# Side-chain swaps in a minibinder for glucose-1-phosphate adenylyltransferase

The binder covers a surface near the C-terminus of glucose-1-phosphate adenylyltransferase from Rhodobacterales, made mostly of loops, with helical patches and a short strand. The binder's first strand runs along the target's tail, while its second and third strands and first helix supply side chains. Every structure and outcome here is a computer prediction, with no assay behind it.

Target sequence: MSVIAYRNEARPAGAATWPRDVLPILLAGGKGSRLHELTEMICKPAVPFLGSTRIVDFTMENLRLGGAPEVLVATQYRPNLLHNHLKNRWNDSVAVGIRHAPQMTGRPEGSKGTADAVRLMIDEIDAAAPRDVLILAADHVYRMDYRGMIDAHRAQGAAVTVAADCVPRDAASAFGILETDCADRIIRFVEKPSSAPTWSGNPAVALASMGLYIFRWDALRALLMNNPGALDFGHDILPQAVSRGEAYAHTPGAQTPFYWRDVGTLDALRAAALDFMSDRPPFDLPTPPGAISRLGVVDSIVMKGAFVSEGALVAKSIVAPGAAVPFAMAIGVDPKSDAMRFRRTPDGTVLVTPAMIAEMQPMADLHVSAGR

Starting binder: SAIKVYRNSKGNVIANYLRADGSPRVFVHEGPLTPRKLARLMAVVREVRDTGVADEAELDRIFDPDAD

Computed backbone of the complex, before any changes:
Amino acid sequence: MSVIAYRNEARPAGAATWPRDVLPILLAGGKGSRLHELTEMICKPAVPFLGSTRIVDFTMENLRLGGAPEVLVATQYRPNLLHNHLKNRWNDSVAVGIRHAPQMTGRPEGSKGTADAVRLMIDEIDAAAPRDVLILAADHVYRMDYRGMIDAHRAQGAAVTVAADCVPRDAASAFGILETDCADRIIRFVEKPSSAPTWSGNPAVALASMGLYIFRWDALRALLMNNPGALDFGHDILPQAVSRGEAYAHTPGAQTPFYWRDVGTLDALRAAALDFMSDRPPFDLPTPPGAISRLGVVDSIVMKGAFVSEGALVAKSIVAPGAAVPFAMAIGVDPKSDAMRFRRTPDGTVLVTPAMIAEMQPMADLHVSAGR
Amino acid sequence: SAIKVYRNSKGNVIANYLRADGSPRVFVHEGPLTPRKLARLMAVVREVRDTGVADEAELDRIFDPDAD
């Protein structure tokens, strides 16, 4: 198997500062229901990845490396850990302006979608008077130089520029799928199609929106104000810009290998984390990990605050914070046994949480160690 | 070597056996053990306490729902 040498650009040495007239907005309201028990008490952006790195940290590091002075962060589901993490880890590097949608609307459900979340902030964005806004997803693993995207956006005179990357065709239903002309103008767009379009190009891949946009502010503002029923960027806003011929793609992976992962499932989260535990990680983690390897742990993530006891064997698993795997327990070895005790995905990832461990009651008379 | 036996909230019985060489083995029974199988399991557990070794074939039979 060939080893991919990813060349994700961050920021050239001695690079210019962040353009003062570009305002980054981070959409961090997602629950991440496909991570199941991992997002029961925390939102997806706050889910641990490796060591002290949380999923949101990948986007925050991109902002820091780009020299962004500030970011507005829209929050919604289970925000407290995320708020504290952003303030404690990032605010000294990139000034974090939290905008909690339920507080802004006075309703517990908050905003009704990603575009709706930005609509709540129109007056504040107007006061900042940016030329462009950079709309960022909080739940992807990648490293990216946003200056290259900003420059391409301005060179094209675009109303909106969409960051895009190729994904396997069988994964296309998870994404907005697009086709461009030779000048990178988006000529077709389908949000989360049930089957991947067979547009021109390589039949093994589809060009997916990364959920990462630069909008000229006057253009986005008009779309939000004139279409109060438009709730979501992918479903409601982007198709309008595409139909008007005003949308362009920026594809960081077009010339060099680019690592971008939507860690939307337990299998995807484990696979991405294992890439960073390999001999050739895709790029440096936002926070250097401590010692990761442990006897009896194979192809698994043991999240910070989790514990694996002596004699245990943990394979193909995610061990959530607070879970203490008991002495001599084997996990990830026998699919039938795993499913009786834990959450096992169809692809074989086993999620182990403190609650799942707590449901196993010792049968006290049946616990022995060999005497001396 | 050691053996530790658990019951989960669904009544399944799980035995974790750590062999002398450090390799673990798990046995899982859907639902409760019969009183006779429980008595046999107790005997295997006493053997591990006394000798450090489990009769794994007996554990296989105890945890096999079709055996008996």

Binder residues run from 1 to 68, and residues numbered above 300 are the target's. Each step changes the incumbent, the best design so far, and is compared with it.

## 1. M42R

Q: What does M42R do in the first helix?

A: The predicted effect is positive, and the swap is kept. Like methionine, Arg42 rests against Leu366, but its charged tip adds a salt bridge to Asp365. That probably outweighs the loss of a backbone hydrogen bond between Val5 and Leu366.

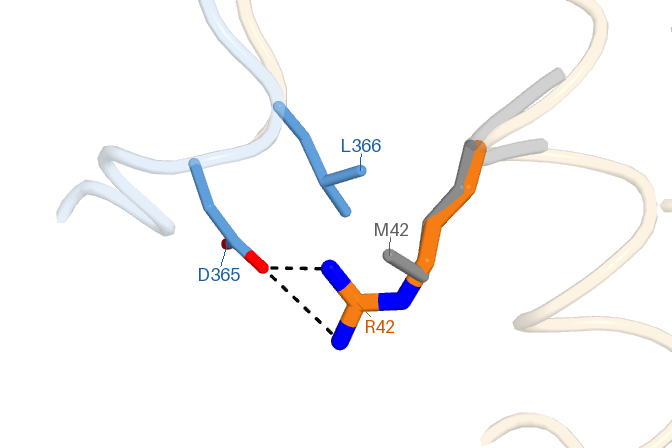
M42R beside Asp365 and Leu366, with the old side chain gray, the new one orange and target residues blue. Dashes in these pictures mark polar contacts in a single prediction; a bond that most other predictions lack is treated as absent in the text.

## 2. V5Y + Y6V

Q: How does the first strand take V5Y + Y6V?

A: This is a large predicted loss. Val5 lay against Leu366, and Tyr6 touched Met329, Met360, Gln361, Pro362 and His367. The variant cannot be placed reliably, so its contacts are unknown, and neither swap can be blamed alone.

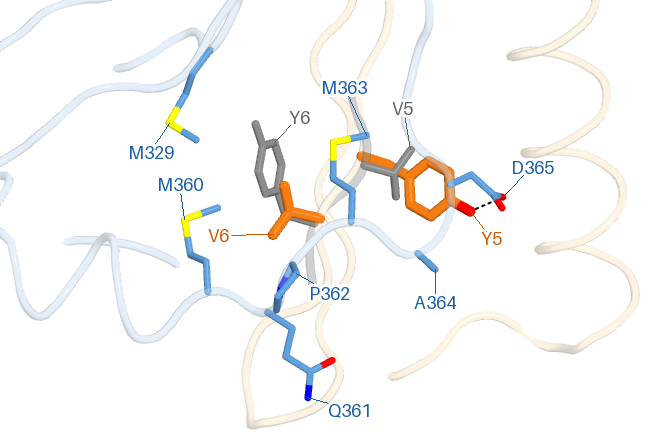
V5Y + Y6V with Met329 and the target stretch from Met360 to Asp365.

## 3. N12D

Q: What follows from N12D in the second strand?

A: The prediction is essentially unchanged, and the incumbent stays. Aspartate, similar in shape to asparagine, keeps the contact with Met340. Asn8 loses its hydrogen bond to that residue's backbone, at no evident cost.

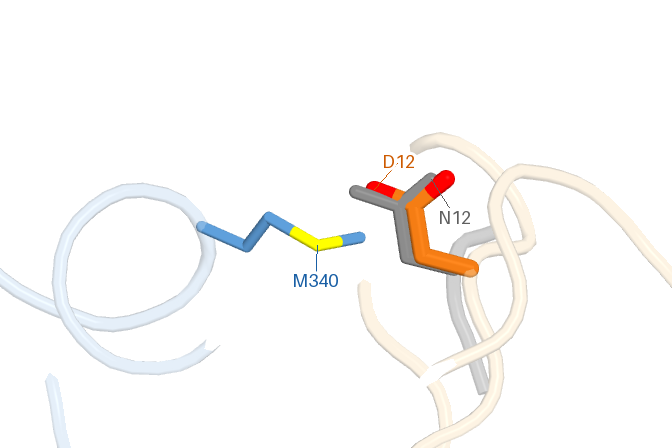
N12D next to the target's Met340.

## 4. I3S + S9H

Q: How does I3S + S9H fare, in the first strand and the following loop?

A: It scores below the incumbent. Ser3 retains the backbone hydrogen bond to Val368, and His9 leans on Glu359, which serine only grazed. These contacts do not explain the loss, though serine may support a strand less well than isoleucine.

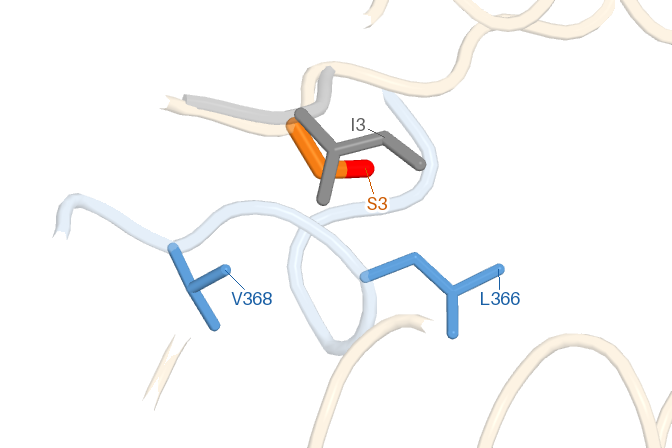
I3S near the target's Leu366 and Val368.

## 5. Y6I + I14L

Q: What comes of Y6I + I14L, in the first and second strands?

A: The variant is far less likely to bind, by the model, and no dependable complex emerges. Isoleucine lacks the broad ring that Tyr6 laid against the target, while leucine reshapes the side chain that met Arg341. Either could contribute.

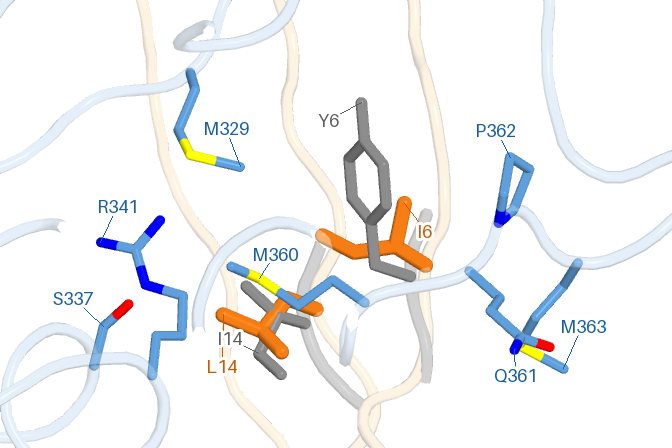
Y6I + I14L among target residues including Met329, Arg341, Met360 and Pro362.

## 6. R49F

Q: Where does R49F, in the first helix, leave the design?

A: It scores level with the incumbent and is not adopted. Phe49 keeps arginine's contact with Val368 and also touches Gly371, with a backbone hydrogen bond. Elsewhere, Val5 regains its bond to Leu366 and Val28 meets Lys336, while Leu41 leaves Leu366. Added contacts need not improve a prediction.

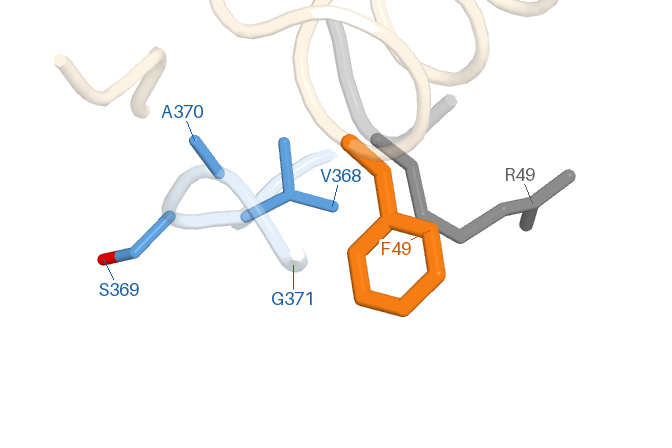
R49F alongside the target's Val368 to Gly371.

## 7. Y6V + I14M

Q: How do the first two strands respond to Y6V + I14M?

A: The predicted effect is strongly negative. Val6 still touches Met360, Gln361 and Pro362 but misses Met329 and His367, while Met14 keeps Arg341 and adds Met360. Losses elsewhere include Arg42's salt bridge. Valine may be too small to replace the ring, although the swaps are not tested separately.

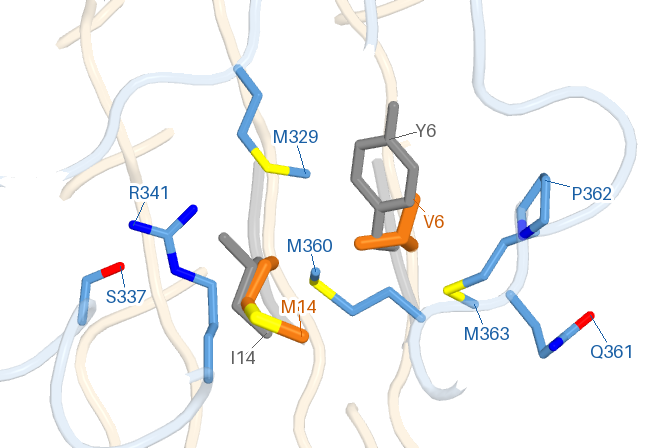
Y6V + I14M with target residues including Met329, Arg341, Met360 and Gln361.

## 8. I3V + S9R

Q: What happens with I3V + S9R, in the first strand and the following loop?

A: The pair brings a large predicted gain and is carried forward. Val3 adds side-chain contact with Val368 to the existing backbone bond, Arg9 meets Glu359 more fully than serine did, and Val5 and Val13 settle against Met363. Arginine's charge may suit the acidic Glu359, but no salt bridge appears, and this step cannot divide the credit.

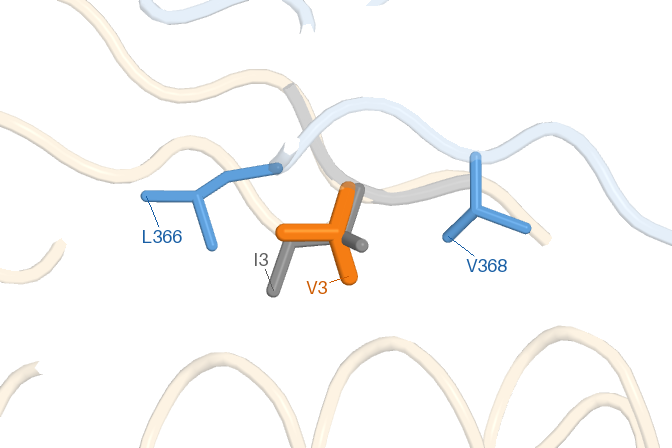
I3V near the target's Leu366 and Val368.

## 9. P24H

Q: What is the effect of P24H in the third strand?

A: This design is more likely to bind, by the model, and becomes the incumbent. His24 preserves proline's contacts with Leu313 and Ala330 and hydrogen-bonds to the backbone of Gly311, which proline's side chain cannot do. That plausibly helps, as may a new bond from Ser1 to Ala370's backbone.

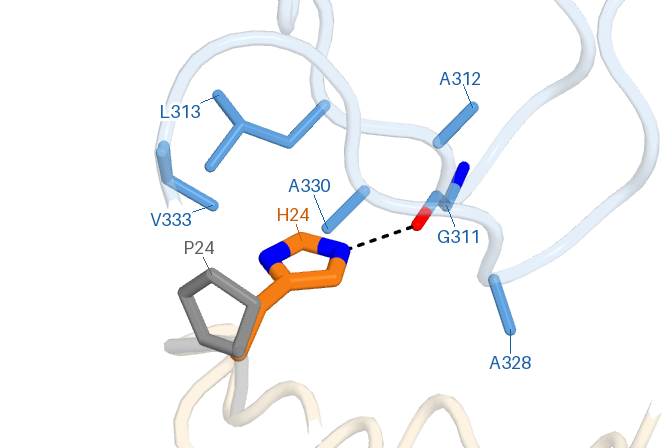
P24H with target residues including Gly311, Leu313 and Ala330.

## 10. E30D

Q: How does the loop swap E30D compare?

A: The predicted effect is neutral, so Glu30 remains. The shorter aspartate keeps the salt bridge to Lys336 but no longer nestles against that residue or Met340, suggesting that glutamate's extra reach matters little.

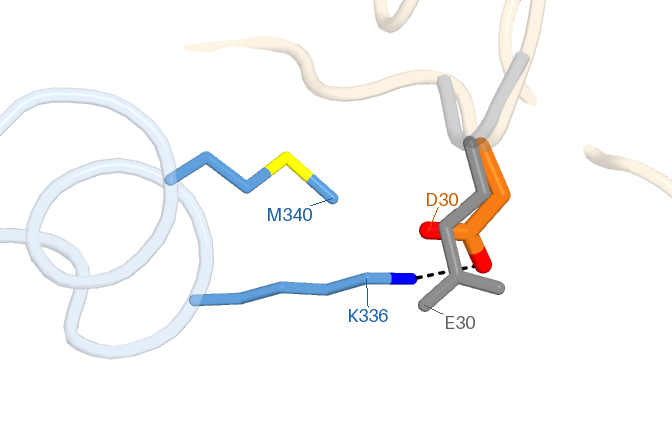
E30D beside the target's Lys336 and Met340.

## 11. Y6W + N16L

Q: What does Y6W + N16L do across the first two strands?

A: It scores far below the incumbent, with no trustworthy placement on the target. Asn16 touched Met329 and hydrogen-bonded to Ala330's backbone, a bond leucine's side chain cannot make. Tryptophan also adds bulk where Tyr6 met Met329, so crowding is possible.

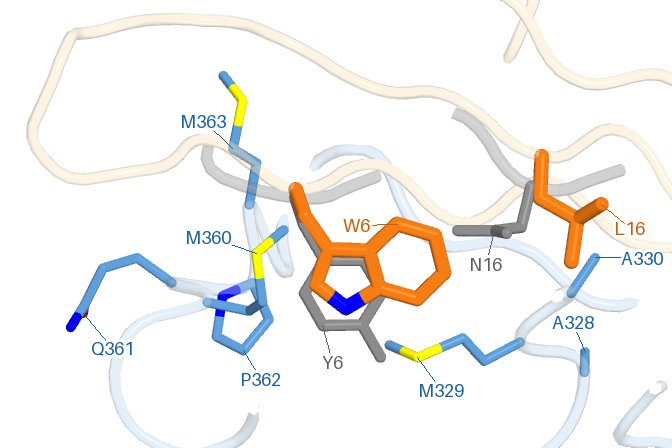
Y6W + N16L with the target's Ala328 to Ala330 and Met360 to Met363.

## 12. V3M

Q: How does the first strand take V3M?

A: There is no clear predicted gain or loss, and Val3 stays. Met3 holds the backbone bond to Val368 but gives up valine's side-chain contact. Glu30's salt bridge to Lys336 also disappears, hinting that it is dispensable.

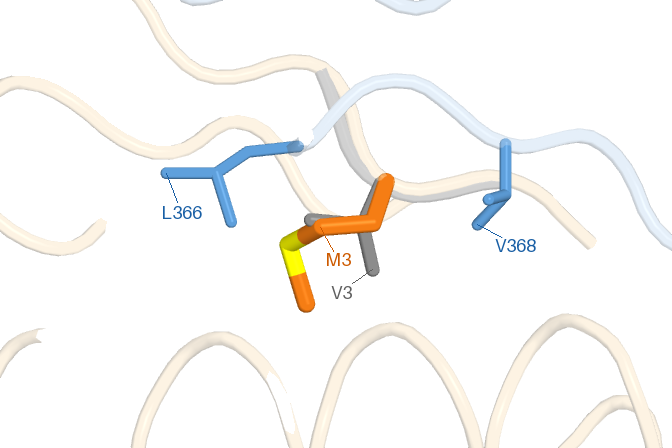
V3M near the target's Leu366 and Val368.

## 13. V3I

Q: What if V3I restores the starting residue?

A: It scores about the same, leaving the incumbent in place. Ile3 keeps the backbone bond to Val368 without valine's side-chain contact, and Ser1 loses its added bond to Ala370. Since undoing I3V costs so little here, S9R probably supplies most of the gain in step 8.

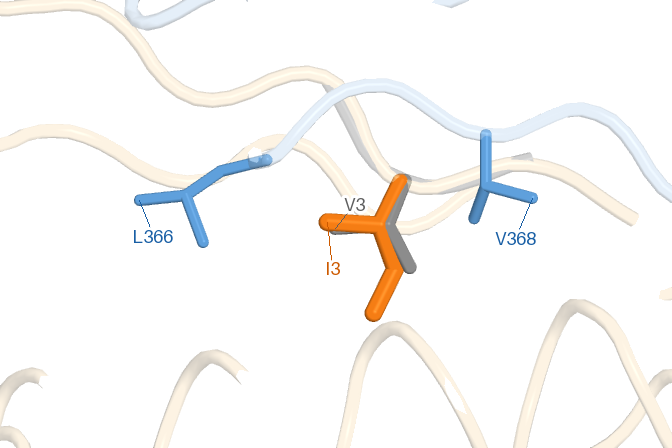
V3I near the target's Leu366 and Val368.

## 14. V26N + R42L

Q: What comes of V26N + R42L, in the third strand and first helix?

A: A large predicted loss follows, and the binder's position becomes uncertain. Leu42 cannot form arginine's salt bridge to Asp365, and Asn26 replaces a strand-favoring valine that lay against Asp334. Both changes could hurt.

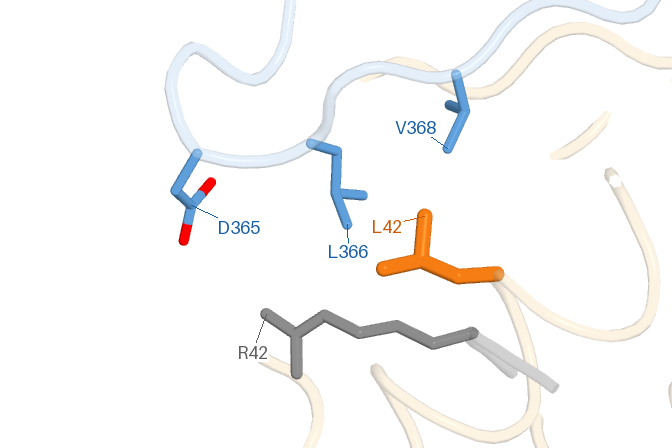
R42L with the target's Asp365, Leu366 and Val368.

## 15. Y6W + N16A

Q: How does Y6W + N16A fare in the first two strands?

A: The predicted effect is negative. Trp6 keeps tyrosine's contacts except His367, while Ala16 loses Met329 and the bond to Ala330, merely brushing Ala328. The loss is milder than in step 11, suggesting that alanine fits beside tryptophan better than leucine does.

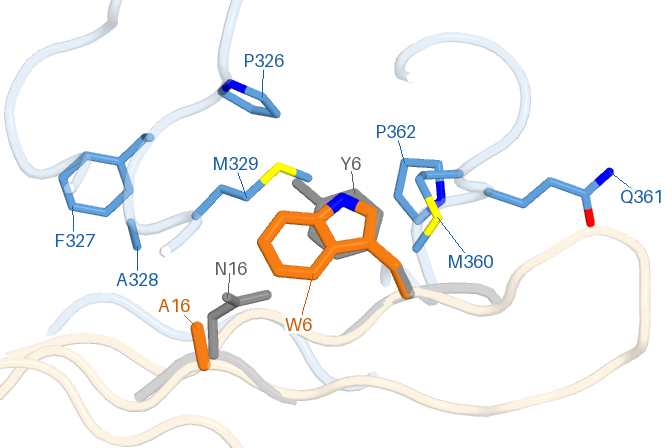
Y6W + N16A with the target's Pro326 to Met329 and Met360 to Pro362.

## 16. V26G

Q: What does V26G do in the third strand?

A: By the model, the design is much less likely to bind, and Val26 stays. Glycine scarcely reaches Asp334, where valine rested. Ala2 also loses Phe327, Ile14 loses Ser337, and Ser1 loses its added bond to Ala370. Removing the side chain may both leave a gap and loosen the sheet.

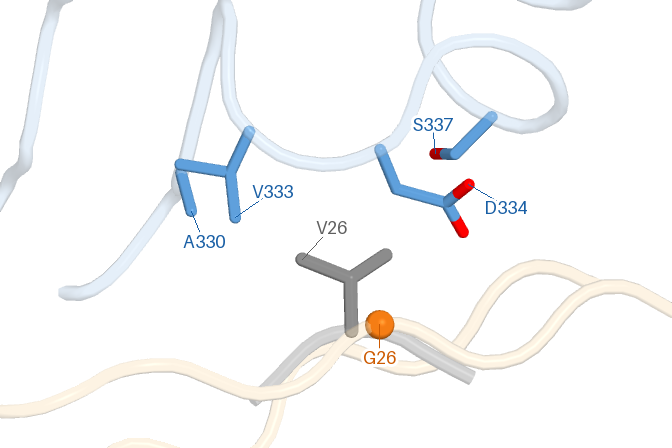
V26G with the target's Ala330, Val333, Asp334 and Ser337.

## The final design and what this target wants

The best design is the incumbent from step 9, carrying I3V + S9R + P24H + M42R. It scores far above the start, and its interface is predicted with confidence.

Final binder: SAVKVYRNRKGNVIANYLRADGSHRVFVHEGPLTPRKLARLRAVVREVRDTGVADEAELDRIFDPDAD

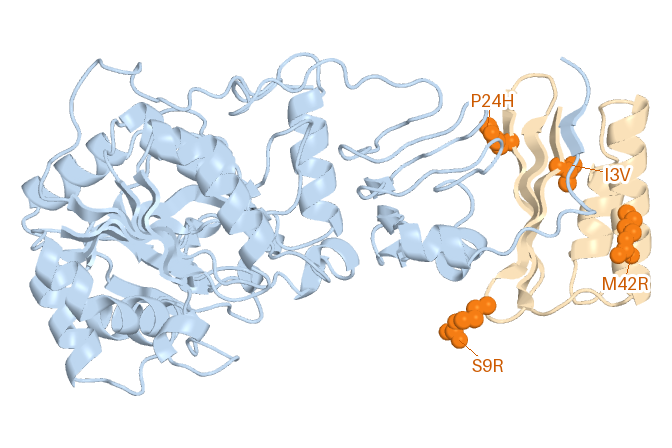
The whole final complex, with the target pale blue, the binder pale orange and side chains that differ from the start as orange spheres.

The predictions favor a first strand whose backbone pairs with the target's tail between Gln361 and Ala370, backed by helix side chains over Leu366 and Val368. Around this, they favor polar side chains with suitable partners: Arg42 for Asp365 and His24 for Gly311's backbone. Arginine also appears preferred at position 9, although it shows no clear contact in the final complex.

The model favors keeping a compact, branched valine at position 26, and avoiding glycine there. Tyrosine at 6 and a hydrogen-bonding asparagine at 16 are the safest choices: every replacement comes with a predicted loss, though always alongside another swap. Position 3 accepts valine, isoleucine or methionine, with serine doubtful, while positions 12, 30 and 49 tolerate the swaps tried without predicted benefit.